Scientist: The target is Short-chain dehydrogenase TIC 32, chloroplastic-like, from rosids: EVTQGIDGTGFTAIVTGASSGIGAETTRVLALRGVHVIMAVRNVDAGRSVKEAILKELPSAKIDVMELDLSSMASVRKFVLDYQSSALPLNLLM

The starting antibody Fv is: VH: QVQLPESGPRLVKPSETLSLTCSVSGELIATSKVPYTWIRQHPGKGLEWIGNINSSGTTSYSPSLKTRLTISIDTSKNQFYLRLNSATAADTAVYYCARDSLLPVDDDLETLRVGVWGQGTTVTVSS VL: DIVMTQSPLSLPVTPGEPASISCRSSQSDPLAALFAQYDWYLQKPGQSPQLLIYLESIRASGVPDRFSGSGSGTYFTLKISRVEAEDVGVYYCMQDFLGPYTFGQGTKVEIK

Structure prediction before any mutation:
């Protein structure tokens, strides 16, 4: 109940490493507060599995999965291009 | 060739709403893969990003303007709009609409950079 | 909230001589720095800004090769190897961070 009264509606966050244990929990908590979470992950299938598990418990959560390999400049540039094209705001980068 | 003429009132009274239109020609907003942007330039000062919008109506706003700012599109008129509520003298500027272009980085990569600018329209906020 | 700081703010030049403008970003987060992209714009007198250099070092189409850009981390430079009279105007560096643009204050280049 500590998250009651906190409203993240209209906020967008990028969570890197979002398919890991810490990243997955960060995604769940932000989504619970109404934040639109972009899960930036190296393994998209793993990210989608985490997304599906969260949606099972939080059906109204706003979560998207995007591929990101922080060790690849090509991957980073592709991610930036896709994000720019979406015109999504950014309020939090984790 | 894409063109982005700005239009709207050149004089706005304090506390009123500043409203501008960007008329897009040479492409359709409805099918565009790139966002459209408002940028302003204060007298004798530099450039300031206001915000952008994509063809789906998704927007991103400058934090300093967000509470007063609305950017919208009308795909049937091929236009996008700026509304800035509660205008003050600090809003006096040249207002540009702009559009990103896909530019090459290497064989397989592209990036979005501001490639097309309107000619700008001066808006003065004064009694 | 980041700030782009240009130096110098005024640059009188003699045609035929080199010129250099520097820019520094206040961006301090290593993760955010991976997403930040840096450009140079030129606004000639009475004109809209035009893209000169993107991604620190890539010349936009039609930009003469006397213009070059370089950078490392949060510090980058624009160089003009031999200034020409048509190069006068205000030069802006810009950080693009996933869509929002942050411009420097501008450097006015003029013939002395």
């Amino acid at each position: 109940e500590v998250t009651q009264g906190i409203d993240g509606t209209g906020f967008t966050a990028i969570v890197t490493g979002a398919s890991s244990g810490i990243g997955a929990e960060t995604t769940r908590v932000l989504a619970l507060r109404g934040v639109h979470v972009i899960m930036a992950v190296r393994n998209v299938d793993a990210g989608r599995s985490v997304k599906e598990a969260i949606l099972k418990e939080l059906p109204s959560a706003k979560i998207d999965v995007m591929e990101l390999d922080l060790s690849s400049m090509a991957s980073v540039r592709k991610f930036v291009l896709d994000y720019q094209s979406s015109a999504l705001p950014l309020n939090l980068l984790m | 060739q894409v063109q982005l003429p700005e239009s709207g009132p050149r004089l706005v009274k304090p506390s009123e709403t500043l409203s501008l239109t960007c008329s897009v020609s040479g492409e359709l907003i409805a099918t565009s893969k790139v966002p459209y942007t408002w940028i302003r330039q204060h007298p004798g000062k530099g450039l300031e990003w206001i915000g952008n919008i994509n063809s789906s109506g998704t927007t991103s706003y400058s934090p300093s303007l967000k509470t007063r700012l609305t950017i919208s599109i009308d795909t049937s008129k091929n236009q996008f709009y700026l509304r800035l509520n509660s205008a003050t003298a600090a809003d006096t500027a040249v207002y540009y609409c702009a559009r990103d272009s896909l530019l090459p980085v290497d064989d397989d990569l592209e990036t979005l950079r501001v490639g097309v600018w309107g000619q700008g329209t001066t808006v003065t906020v004064s009694s | 909230d980041i700030v782009m700081t240009q130096s110098p703010l005024s640059l009188p030049v003699t045609p035929g001589e080199p010129a250099s403008i520097s820019c520094r970003s206040s961006q301090s987060d290593p993760l955010a720095a991976l997403f930040a992209q840096y450009d140079w714009y030129l606004q000639k007198p009475g004109q809209s800004p035009q893209l000169l250099i993107y991604l620190e070092s890539i010349r936009a189409s039609g930009v003469p090769d006397r213009f070059s850009g370089s950078g490392s981390g949060t510090y980058f430079t624009l160089k003009i190897s031999r200034v020409e009279a048509e190069d006068v105007g205000v030069y802006y560096c810009m950080q693009d961070f996933l869509g929002p643009y942050t411009f420097g204050q501008g450097t006015k280049v003029e013939i002395k």

Colleague: All the structures and binding effects here are computed predictions rather than measurements.

Scientist: Numbering sequentially along each chain, what does light F35M in CDR-L1 do?

Colleague: It is predicted to diminish binding sharply. Light Phe35 nestles among target Leu68, Val76, Phe79, Val80 and Leu93, whereas methionine misses Leu68 and Val76. This hydrophobic patch probably needs the ring's breadth.

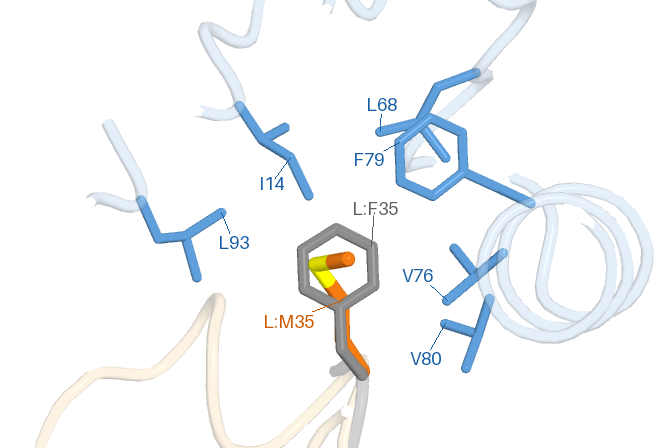
Light F35M near target Leu68, Val76 and Phe79, with the old side chain gray, the new one orange and target residues blue. Each close-up shows one of several predicted models, with close polar atoms joined by dashes; some don't hold up in repeat predictions, and the text doesn't count them.

Scientist: What about heavy L112D in CDR-H3?

Colleague: That design ranks worse. Leucine lies against target Leu81, Gln84 and Ser85, while aspartate finds no stable contact. A short, charged side chain seems poorly suited to covering this helix face.

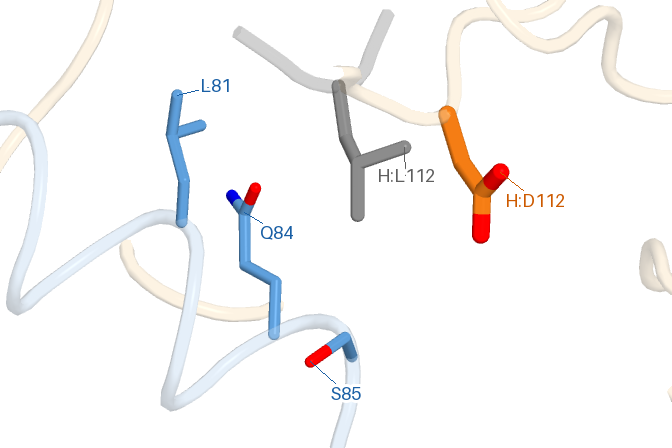
Heavy L112D beside target Leu81, Gln84 and Ser85.

Scientist: And heavy L109E with light L34Q?

Colleague: The pair is predicted to boost binding and becomes the baseline. In CDR-H3, heavy Glu109 keeps leucine's contact with target Ala74 and adds a salt bridge to Arg77. In CDR-L1, light Leu34 only grazes the target, but glutamine hydrogen-bonds to the backbone of target Leu70. Either mutation, or both, could account for the gain.

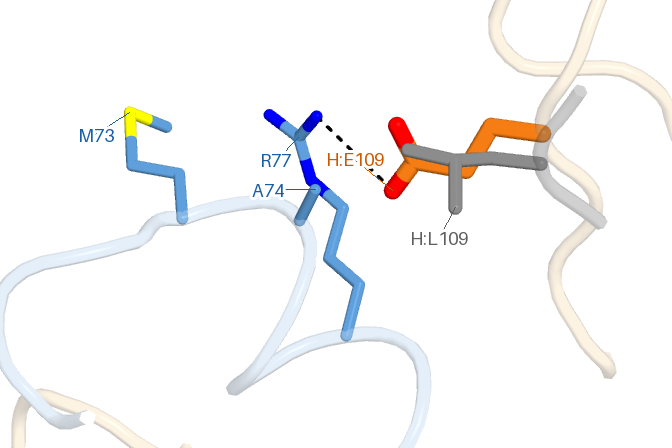
Heavy L109E with target Met73, Ala74 and Arg77.

Scientist: How do heavy N54H, light L31V and light G99A fare together?

Colleague: They rank far worse than the baseline. Light Leu31 reaches target Thr16, Leu70, Leu93 and Met94, but the shorter valine merely brushes Leu70. Heavy His54, in CDR-H2, moves a hydrogen bond from the backbone of target Ser86 to Ser85, and light position 99 stays peripheral. The lost leucine packing is a plausible cause, though it is not isolated.

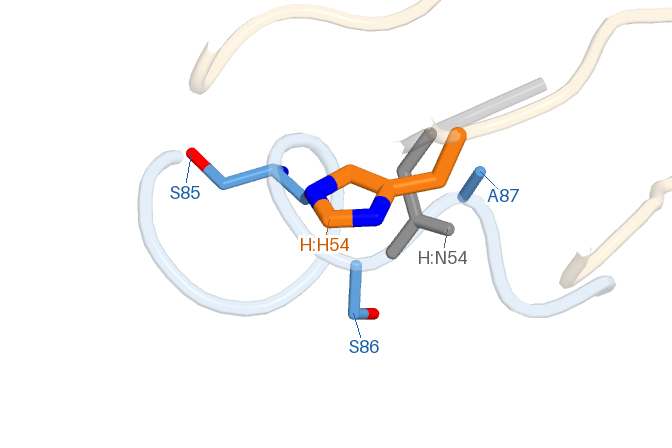
Heavy N54H alongside target Ser85, Ser86 and Ala87.

Scientist: What happens with light L31Y alone?

Colleague: It is inferior by the score. Tyrosine hydrogen-bonds to target Thr16 but gives up Leu93 and Met94, and light Gln34 loses its backbone bond. The larger, more polar side chain apparently fits less well than leucine.

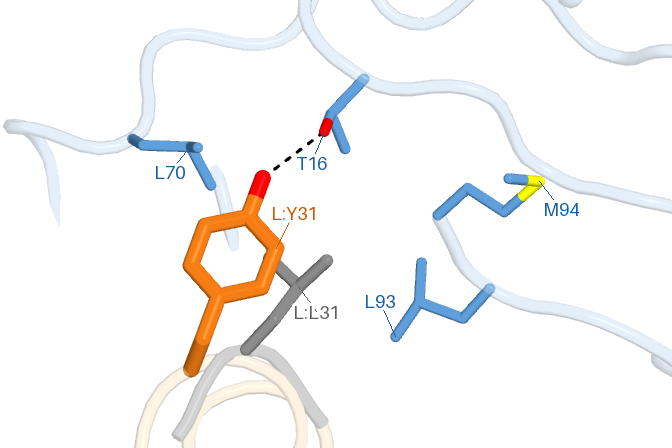
Light L31Y among target Thr16, Leu70, Leu93 and Met94.

Scientist: What about combining heavy P35Q, heavy E110M and light Q34F?

Colleague: That design is far less likely to bind, by the model. In the baseline, heavy Pro35 rests on target Gln84, heavy Glu110 skims target Leu81, and light Gln34 bonds to target Leu70. Phenylalanine's side chain cannot make that hydrogen bond, but the variant cannot be placed reliably, so the cause remains uncertain.

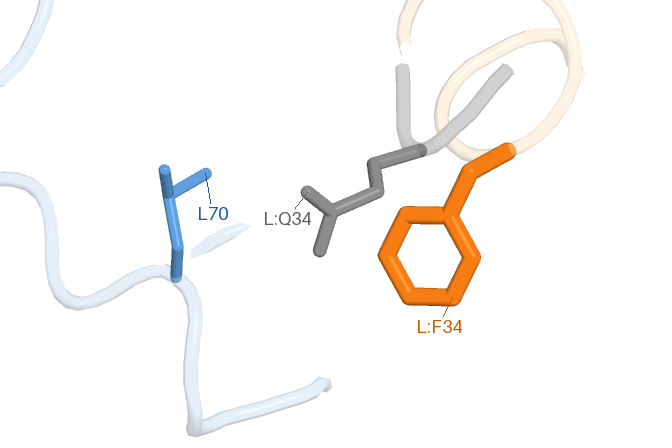
Light Q34F near target Leu70, with the variant superimposed on the earlier design's pose.

Scientist: And heavy N52S in CDR-H2?

Colleague: It is predicted to be neutral, so the baseline stands. Asparagine only just reaches target Ala87 and serine has no lasting contact, suggesting there is little to lose.

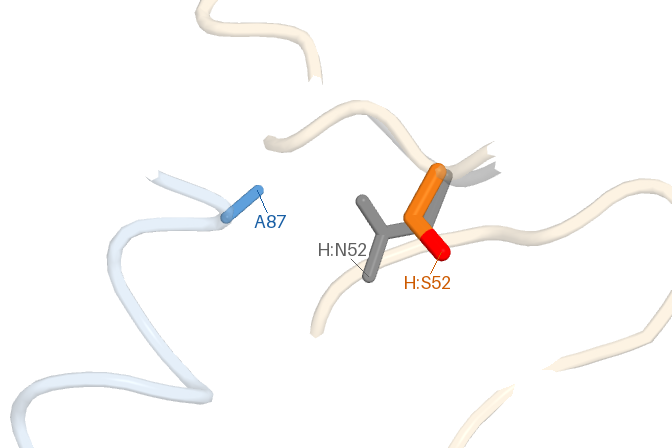
Heavy N52S near target Ala87.

Scientist: What comes of heavy D100L, heavy D106N and light E56V?

Colleague: The combination is superior by the score and becomes the baseline. None of these CDR-H3 and CDR-L2 positions steadily touches the target, before or after. Elsewhere, heavy Asn54 and Ser60 gain hydrogen bonds to the backbones of target Ser85 and Ala87, respectively. Removing negative charges might alter loop shape or electrostatics, but direct contacts do not explain the result.

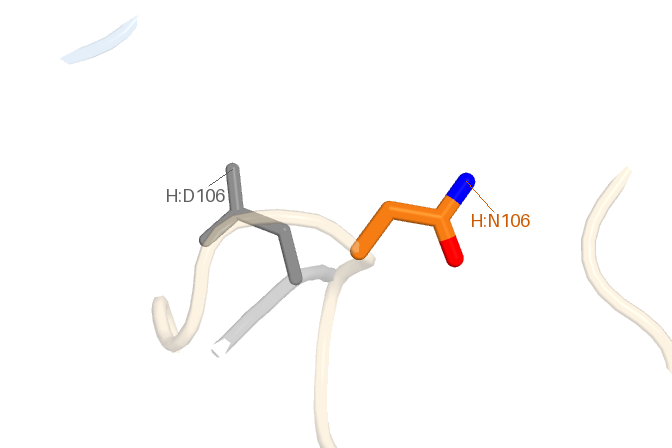
Heavy D106N, with no target residue near enough to draw.

Scientist: What if heavy E109L restores the original leucine?

Colleague: That is predicted to be strongly deleterious. Leucine touches target Ala74, Arg77 and Lys78 but cannot form the salt bridge, and the recently gained backbone bonds disappear. This single mutation shows that the model favors glutamate here, presumably for pairing with arginine's positive charge.

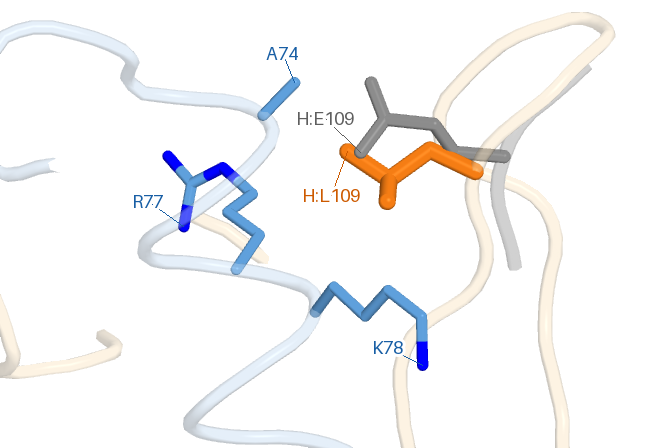
Heavy E109L beside target Ala74, Arg77 and Lys78.

Scientist: How about heavy I53W with light L31N?

Colleague: Together they are predicted to diminish binding greatly. Light Asn31 loses leucine's packing, and heavy Trp53 lacks even isoleucine's faint touch on target Ala87. The antibody shifts on the target, and heavy Asn54 loses its backbone bonds. Either mutation could drive that movement.

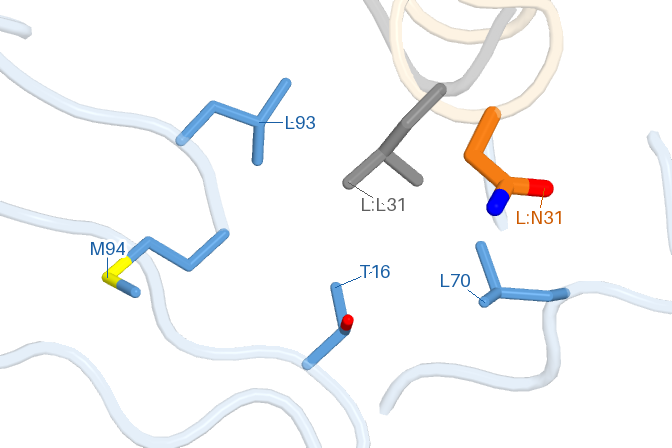
Light L31N with target Thr16, Leu70, Leu93 and Met94.

Scientist: What does light L98F do in CDR-L3?

Colleague: It ranks worse. Leucine sits against target Val80, Tyr83 and Leu90, while phenylalanine keeps Leu90 but trades the helix contacts for Leu93. Neighboring light Phe97 picks up those helix residues, apparently without compensating. Shape seems to matter as well as hydrophobicity.

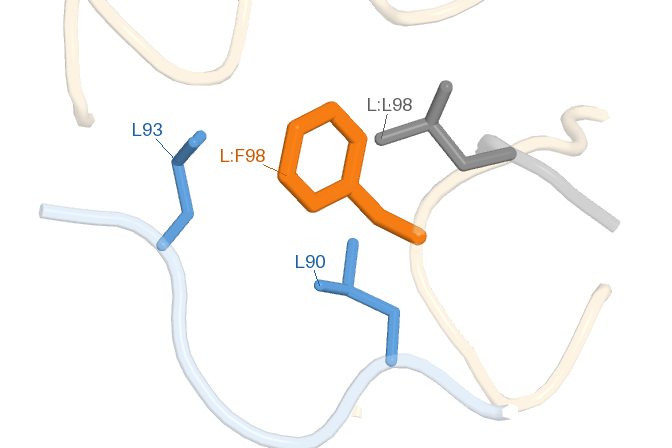
Light L98F near target Leu90 and Leu93, with the old binder superimposed on the new pose.

Scientist: And light P100Q in the same loop?

Colleague: This mutation is predicted to be beneficial and joins the baseline. Proline has no stable target contact, whereas glutamine hydrogen-bonds to the backbone of target Leu90. Light Leu98 also gains contact with target Phe79. The new bond probably helps, although removing proline may also let the loop settle differently.

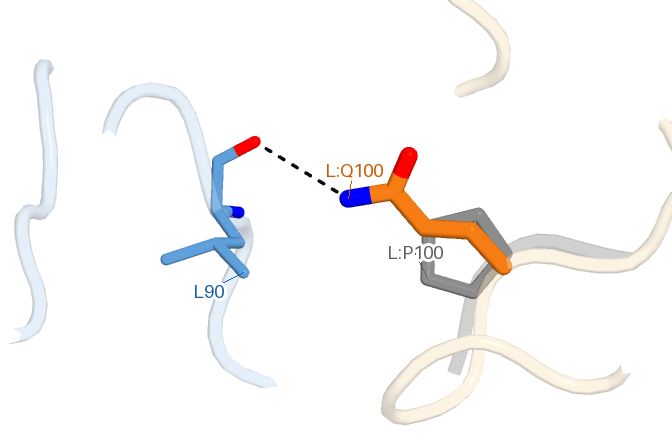
Light P100Q next to target Leu90.

Scientist: What about heavy S60T, light L31E and light D96S?

Colleague: The design ranks about level with the baseline and is not kept. Heavy Thr60 adds a bond to the backbone of target Leu88. Light Glu31 exchanges leucine's packing for a hydrogen bond to target Thr16, and light Ser96 drops aspartate's bond to target Gln84. Gains may offset losses, but the individual effects cannot be separated.

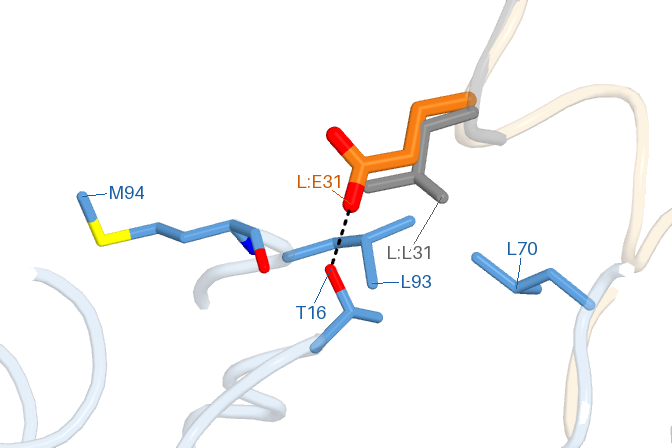
Light L31E among target Thr16, Leu70, Leu93 and Met94.

Scientist: And light D96S paired with heavy E110K?

Colleague: The pair is predicted to be neutral, leaving the baseline unchanged. Heavy position 110 only grazes target Leu81 with either charge. Light Ser96 again lacks the bond to target Gln84, which heavy Leu100 now touches. That bond may be dispensable, or its loss may be compensated.

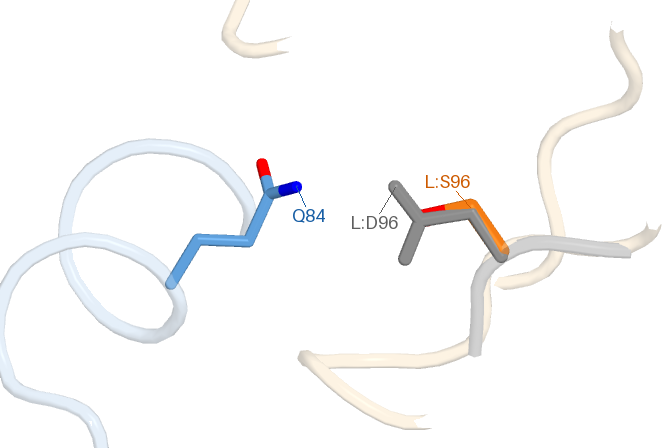
Light D96S beside target Gln84.

Scientist: How does heavy S60V with light F35D compare?

Colleague: It is far inferior by the score. Of phenylalanine's broad hydrophobic patch, light Asp35 retains only target Val80. Heavy Val60 lies along target Ala87, Leu88 and Pro89 but loses serine's backbone bond. Placing a charge among nonpolar residues is probably costly, though both mutations may contribute.

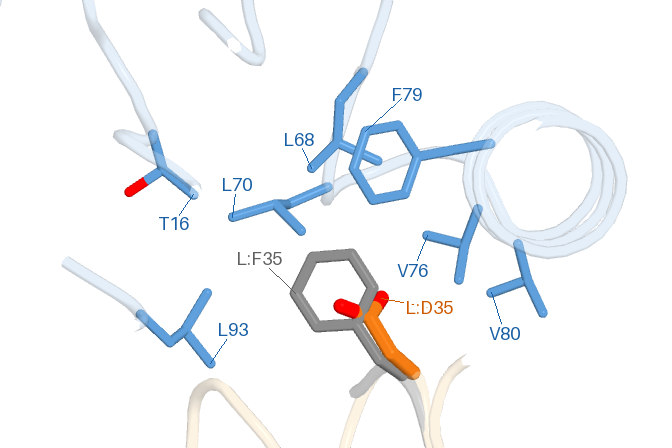
Light F35D with target Leu68, Leu70, Val76, Phe79, Val80 and Leu93.

Scientist: Which design is best overall?

Colleague: The one carrying heavy D100L, D106N and L109E with light L34Q, E56V and P100Q. It ranks far better than the start, and its interface is predicted with confidence: VH: QVQLPESGPRLVKPSETLSLTCSVSGELIATSKVPYTWIRQHPGKGLEWIGNINSSGTTSYSPSLKTRLTISIDTSKNQFYLRLNSATAADTAVYYCARLSLLPVNDDEETLRVGVWGQGTTVTVSS VL: DIVMTQSPLSLPVTPGEPASISCRSSQSDPLAAQFAQYDWYLQKPGQSPQLLIYLVSIRASGVPDRFSGSGSGTYFTLKISRVEAEDVGVYYCMQDFLGQYTFGQGTKVEIK

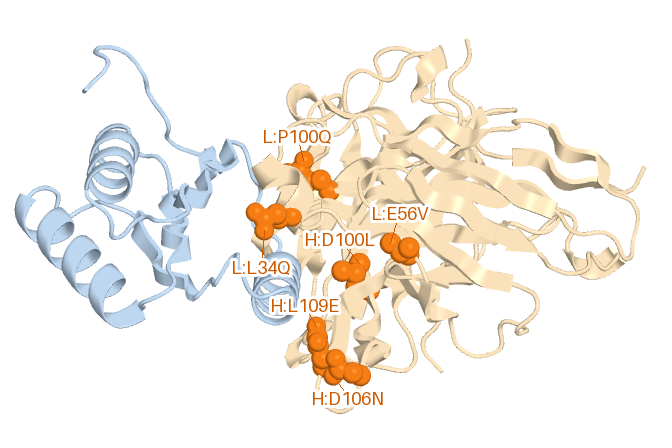
The final complex, with the target pale blue, the binder pale orange and side chains that differ from the start as orange spheres.

Scientist: So what does this target want from a binder?

Colleague: The predictions favor a closely fitted hydrophobic core. Aromatic light Phe35 covers the patch around target Val76, Phe79 and Val80. Leucines suit the surrounding sites: light Leu31 against target Leu70 and Leu93, light Leu98 against target Val80 and Tyr83, and heavy Leu112 along target Leu81 and Gln84.

Around that core they favor polar partners, most clearly acidic heavy Glu109 opposite target Arg77 and light Gln100 at the backbone of target Leu90. Light Gln34, heavy Asn54 and heavy Ser60 also bond to the target backbone, though their separate value is untested. Removing the acids at heavy 100, heavy 106 and light 56 is favored as a group, while heavy 52, heavy 110 and light 96 appear tolerant.

The predictions argue against giving up the ring at light 35, putting aspartate into hydrophobic contacts, swapping the light-chain core leucines for aromatics, or trading the salt bridge for nonpolar packing.